# Mutating a nanobody against a DUF5615 protein

The target was the DUF5615 domain-containing protein from Cytophagales.

Target sequence: MTFLADENFPVTAFRLLLESGFDIKHIAFDMPSITDVDVTELAIKENRIILTFDGDYGTLIFKFGYRPLGVVYFRLQNITAAEPAYIVRNLMKEGYELVNMHTVVENDKIRQRRIQ

Starting nanobody, numbered sequentially rather than by an antibody scheme: QVQLVESGGGLVQAGDSLRLSCAASGRTSGIYSMAWFRQAPGKEREFVAAINRVTERTYYADSVRGRFTISKDNAKNTVNLRMNSLKSEDTAIYYCAAIRRSLELSDIRPESADYWGQGTQVTVSS

Every structure and effect on binding described here came from a prediction model, not from a laboratory measurement.

## The CDR2 loop

Trial 1 made N52Q in the starting design, the first template. The short version: predicted binding was far worse. Binder N52 had hydrogen-bonded to the backbone of target D108, and with glutamine the model could not place the nanobody reliably. Glutamine carries the same amide one carbon farther out, which may have spoiled that bond with nothing in this template to compensate.

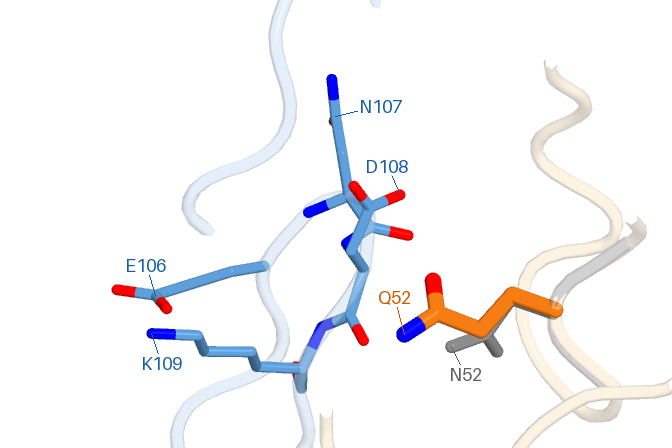
N52Q laid onto the template's pose, with the old side chain gray, the new one orange, and target E106, N107, D108 and K109 blue. The close-ups each come from a single predicted structure, whose polar contacts are dashed; the text goes by what most predictions agree on, which may be fewer bonds.

Trial 2 introduced R57L, and the binder was now predicted to bind much less readily. Binder R57 had formed a salt bridge with target E83, hydrogen-bonded to N107 and the backbone of Q77, and rested against L76 and N107. Leucine's side chain offers neither charge nor hydrogen bonds, which may be why no convincing complex emerged.

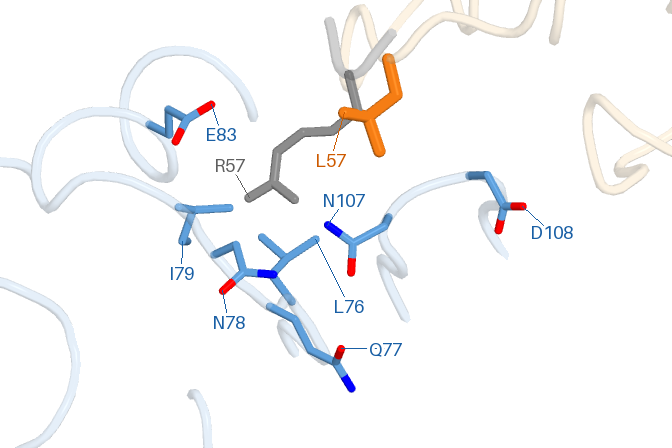
R57L beside target L76, Q77, E83 and N107.

Trial 3 tested V54S, which seemed to leave modelled affinity far lower. Binder V54 had nestled among target L91, Y96 and I110 while its backbone hydrogen-bonded to N90. The variant had no dependable pose. Serine can make the same backbone bond, so the likelier loss was valine's fit against that hydrophobic patch.

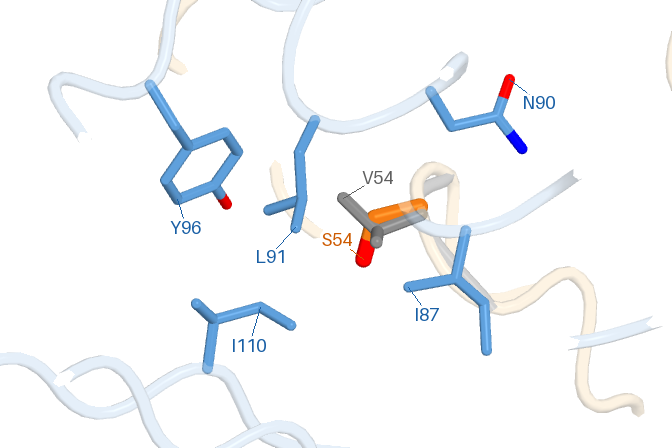
V54S laid onto the template's pose among target I87, N90, L91, Y96 and I110.

Trial 4 made T55N, which, per the model, greatly impaired recognition of the target. Binder T55 had touched target L76 and N107 and hydrogen-bonded to the N107 backbone. With asparagine the binding mode became uncertain, suggesting that polarity alone could not replace threonine's compact pairing of a hydroxyl and a methyl group.

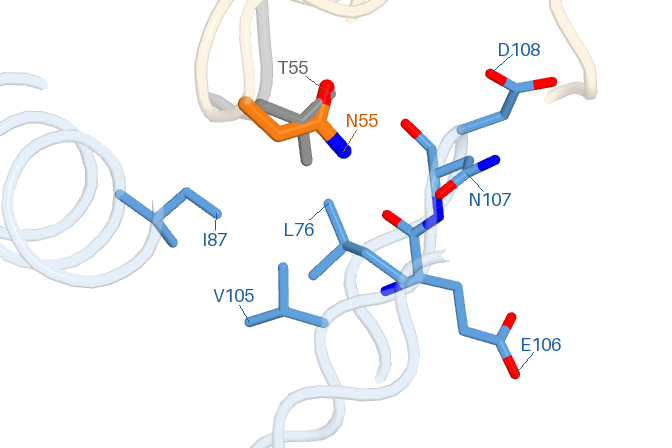
T55N laid onto the template's pose near target L76, I87 and N107.

In trial 5, predicted binding after R57H was reduced. Histidine still lay against target N107 and gained a hydrogen bond to D108, but the links to L76, Q77 and E83 were gone. Binder T55 also lost target L76, and binder E104 came near the similarly charged target E106. Shorter and mostly neutral, histidine probably could not span what arginine had. The starting design remained the template.

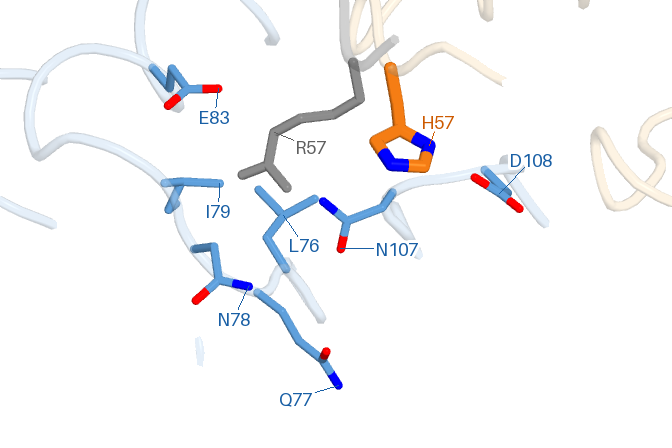
R57H with target L76, Q77, E83, N107 and D108.

Trial 6 made R53Y. In short, binding was predicted to be better. Binder R53 had both leaned on target E94 and formed a salt bridge with it, whereas tyrosine kept only the packing. The contacts do not explain the gain, although they show that a salt bridge can be dispensable, perhaps because pairing charges means stripping water from them. R53Y entered the template.

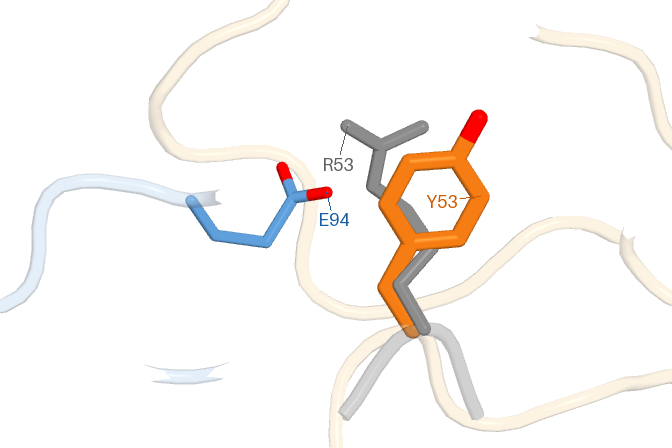
R53Y next to target E94.

Trial 7 added N52Q to that template, and the binder was now expected to bind more readily. Binder Q52 packed against target D108 in place of asparagine's hydrogen bond to its backbone. Only Y53 distinguished this variant from that of trial 1, so glutamine's effect depended on its neighbour, for reasons the contacts leave unclear. The template now carried N52Q/R53Y.

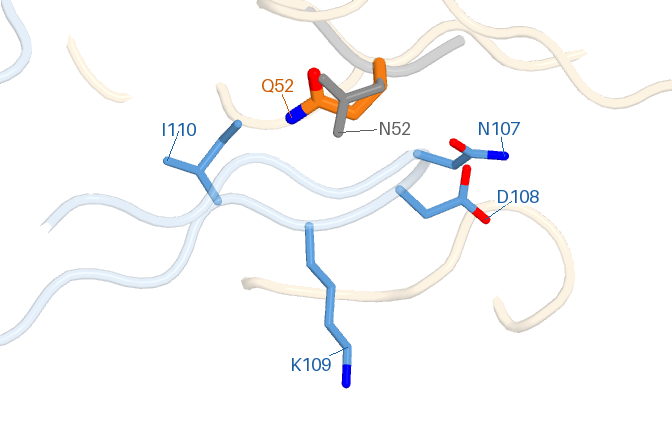
N52Q beside target N107, D108, K109 and I110.

Trial 8 tested R57N, which appeared to leave computed affinity much lower. Binder R57 had still linked target L76, Q77, E83 and N107, and without it the model settled on no trustworthy arrangement. Asparagine can hydrogen-bond, but presumably lacked the necessary reach and charge.

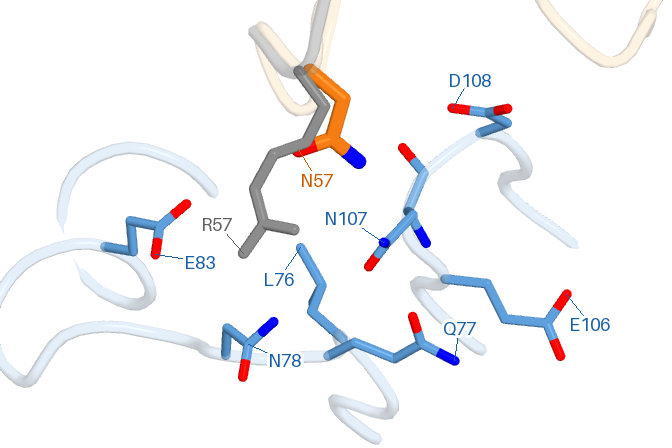
R57N laid onto the template's pose near target L76, Q77, E83 and N107.

## CDR3 and CDR1 around target K109

Trial 9 made E104Y, and according to the model it severely impaired recognition. Binder E104 had lain against target D108 and K109, its negative charge close to that of D108. Removing such a repulsion can help, yet the tyrosine variant could not be placed with confidence. The bulky ring may have been hard to accommodate.

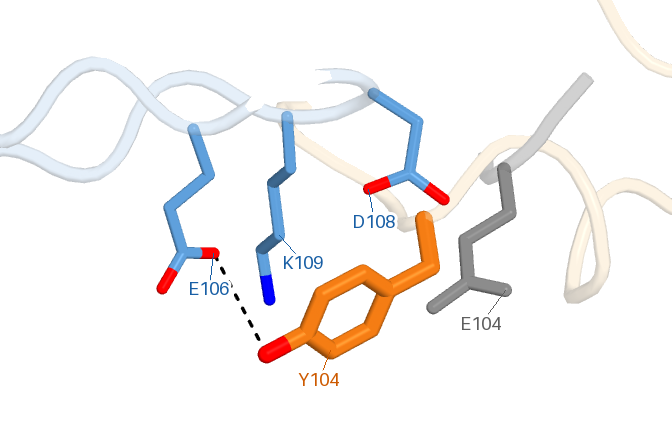
E104Y with target E106, D108 and K109.

In trial 10, modelled binding after Y32N was improved. Binder Y32 had pressed against target K109 and hydrogen-bonded to the I110 backbone, while asparagine only grazed D108, K109 and I110. The gains came elsewhere: binder Q52 now also met target K109 and I110, and binder V54 reached target I87, although binder E104 stopped packing against target D108. Removing the ring plausibly let CDR2 settle more closely. The template became Y32N/N52Q/R53Y.

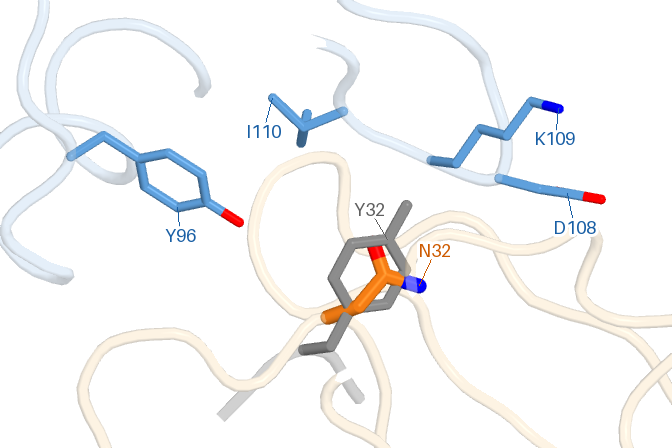
Y32N near target Y96, D108, K109 and I110.

## Binder positions 57 and 104 at the target's N107–D108 loop

Trial 11 put R57N into this template. The short version was worse predicted binding. Binder N57 touched target N107 and hydrogen-bonded to D108, giving up arginine's hold on L76, Q77 and E83. Binder T55 traded packing against target L76 for N107. New hydrogen bonds from the backbone of binder I31 to target Y96, and from binder N32 to the target's I110 backbone, apparently did not make up the loss.

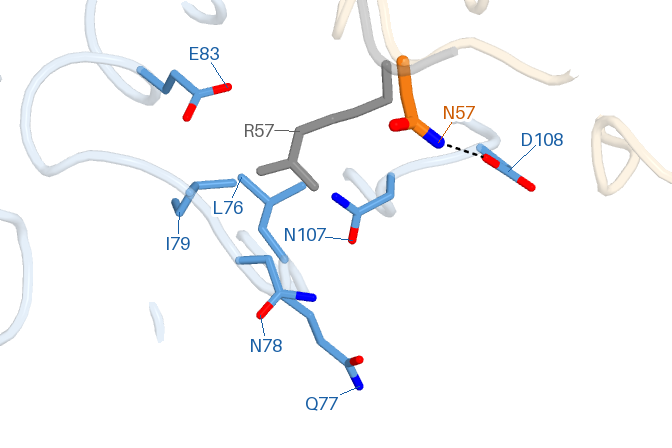
R57N beside target L76, Q77, E83, N107 and D108.

Trial 12 introduced E104N, and the binder was predicted to bind about as before. In this template, binder E104 formed a salt bridge with target K109 but sat near the acidic E106 and D108. Asparagine merely brushed target D108 and K109. Attraction and repulsion disappeared together and may have roughly cancelled. The template kept E104.

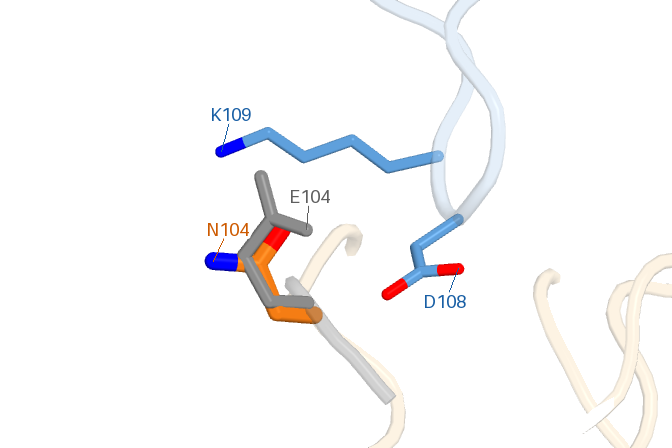
E104N next to target D108 and K109.

Trial 13 tested E104Y, which seemed to leave predicted affinity lower. Tyrosine hydrogen-bonded to target E106 and lay against D108 and K109, but lost the salt bridge. Asparagine had lost that bridge with little effect, so tyrosine's bulk was the more plausible problem, though the contacts themselves showed no clear cause.

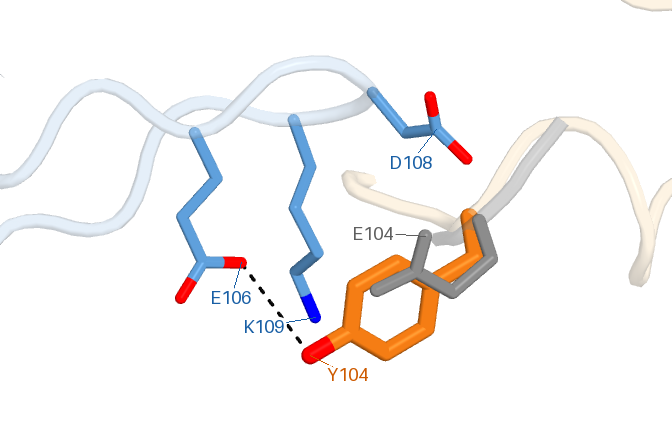
E104Y among target E106, D108 and K109.

Trial 14 made R57W, which, per the model, strongly impaired recognition. Tryptophan rested on target N107 and D108 with none of arginine's polar bonds. Binder T55 shifted its packing from target L76 to I87 and N107. Binder E104 moved away from target E106 and against D108, losing its salt bridge with K109. Size alone, it appeared, could not stand in for arginine.

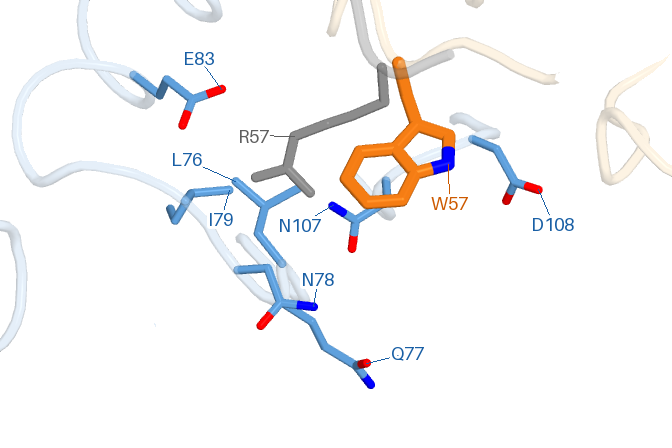
R57W with target L76, Q77, E83, N107 and D108.

In trial 15, computed binding after R57L was sharply reduced. Unlike in trial 2, there was a pose to inspect: leucine touched target N107 and D108 but left L76, Q77 and E83 unengaged. Binder T55 again exchanged target L76 for N107, and target K93 hydrogen-bonded to the backbone of binder N74 instead of to binder N77. Those shifts suggested that R57 also helped position the rest of the nanobody.

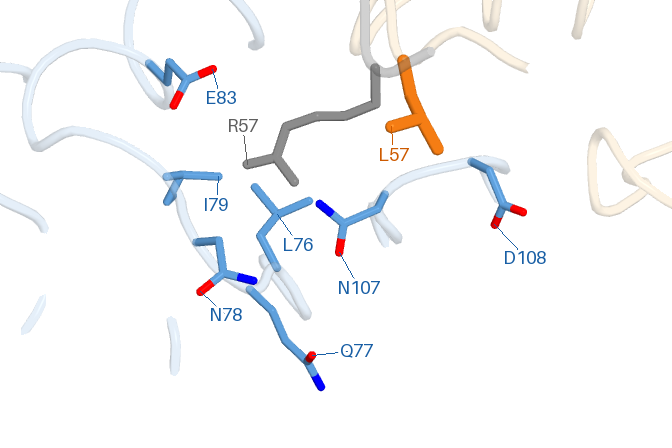
R57L near target L76, Q77, E83, N107 and D108.

## CDR2 along the target's helix and loops

Trial 16 made V54Y. Put briefly, predicted binding was far worse. Binder V54 had been sitting among target I87, L91, Y96 and I110, with its backbone bonded to N90, and the tyrosine variant gave no reliable complex. Taken with V54S, this suggested a snug hydrophobic site, for which serine was too small and polar and tyrosine too large.

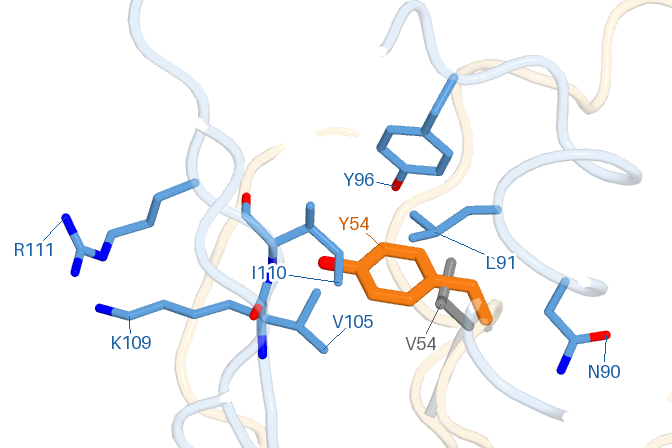
V54Y laid onto the template's pose among target N90, L91, Y96 and I110.

Trial 17 introduced R57Y, and the binder was now expected to bind less readily. Tyrosine lay against target N107 and D108 without replacing arginine's bonds to Q77, E83 and N107. Binder T55 left target L76 for I87 and N107. Binder N32 gained a hydrogen bond to the target's I110 backbone, while binder N74 lost its bond to target N90. The missing long, charged side chain was again the likely cause, and the template kept R57.

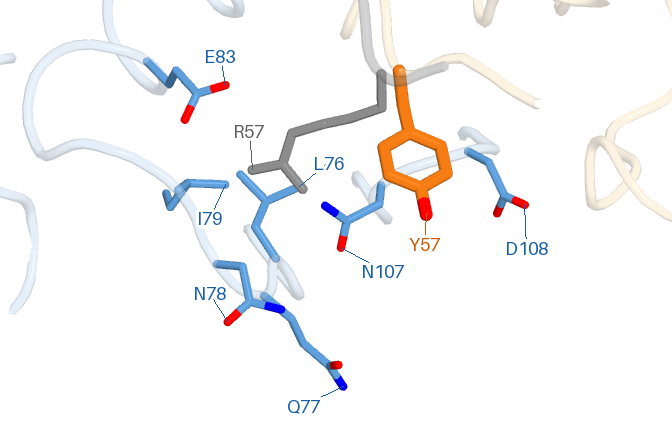
R57Y beside target L76, Q77, E83, N107 and D108.

## The whole interface

The best design carried Y32N/N52Q/R53Y. It was predicted to bind far better than the starting nanobody, with a confidently modelled interface.

Final sequence: QVQLVESGGGLVQAGDSLRLSCAASGRTSGINSMAWFRQAPGKEREFVAAIQYVTERTYYADSVRGRFTISKDNAKNTVNLRMNSLKSEDTAIYYCAAIRRSLELSDIRPESADYWGQGTQVTVSS

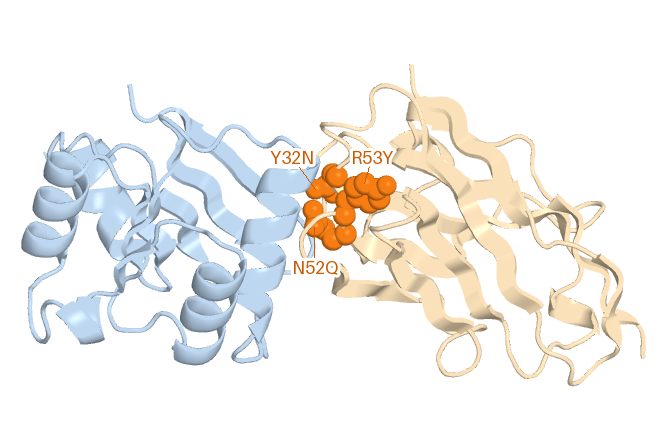
The final complex, with the target pale blue, the binder pale orange and the side chains changed by Y32N/N52Q/R53Y as orange spheres.

The predictions favored a binder anchored through CDR2. At binder position 57 they preferred arginine, whose long, charged side chain joined target L76, Q77, E83 and N107, over every aromatic, aliphatic or shorter polar replacement tried. They preferred compact, hydrophobic valine at position 54, against target I87, L91, Y96 and I110, over serine or tyrosine. At position 55, threonine beat asparagine, the only alternative tested. Binder E56, K72, N74, N77, S102 and L105 added polar contacts but were never varied.

Around that core, the predictions favored tyrosine at binder position 53 against target E94, glutamine at 52 only once that tyrosine was present, and the smaller asparagine over tyrosine at 32. Binder position 104 accepted glutamate or asparagine beside the target's mixed charges, and bulky tyrosine was the choice to avoid there.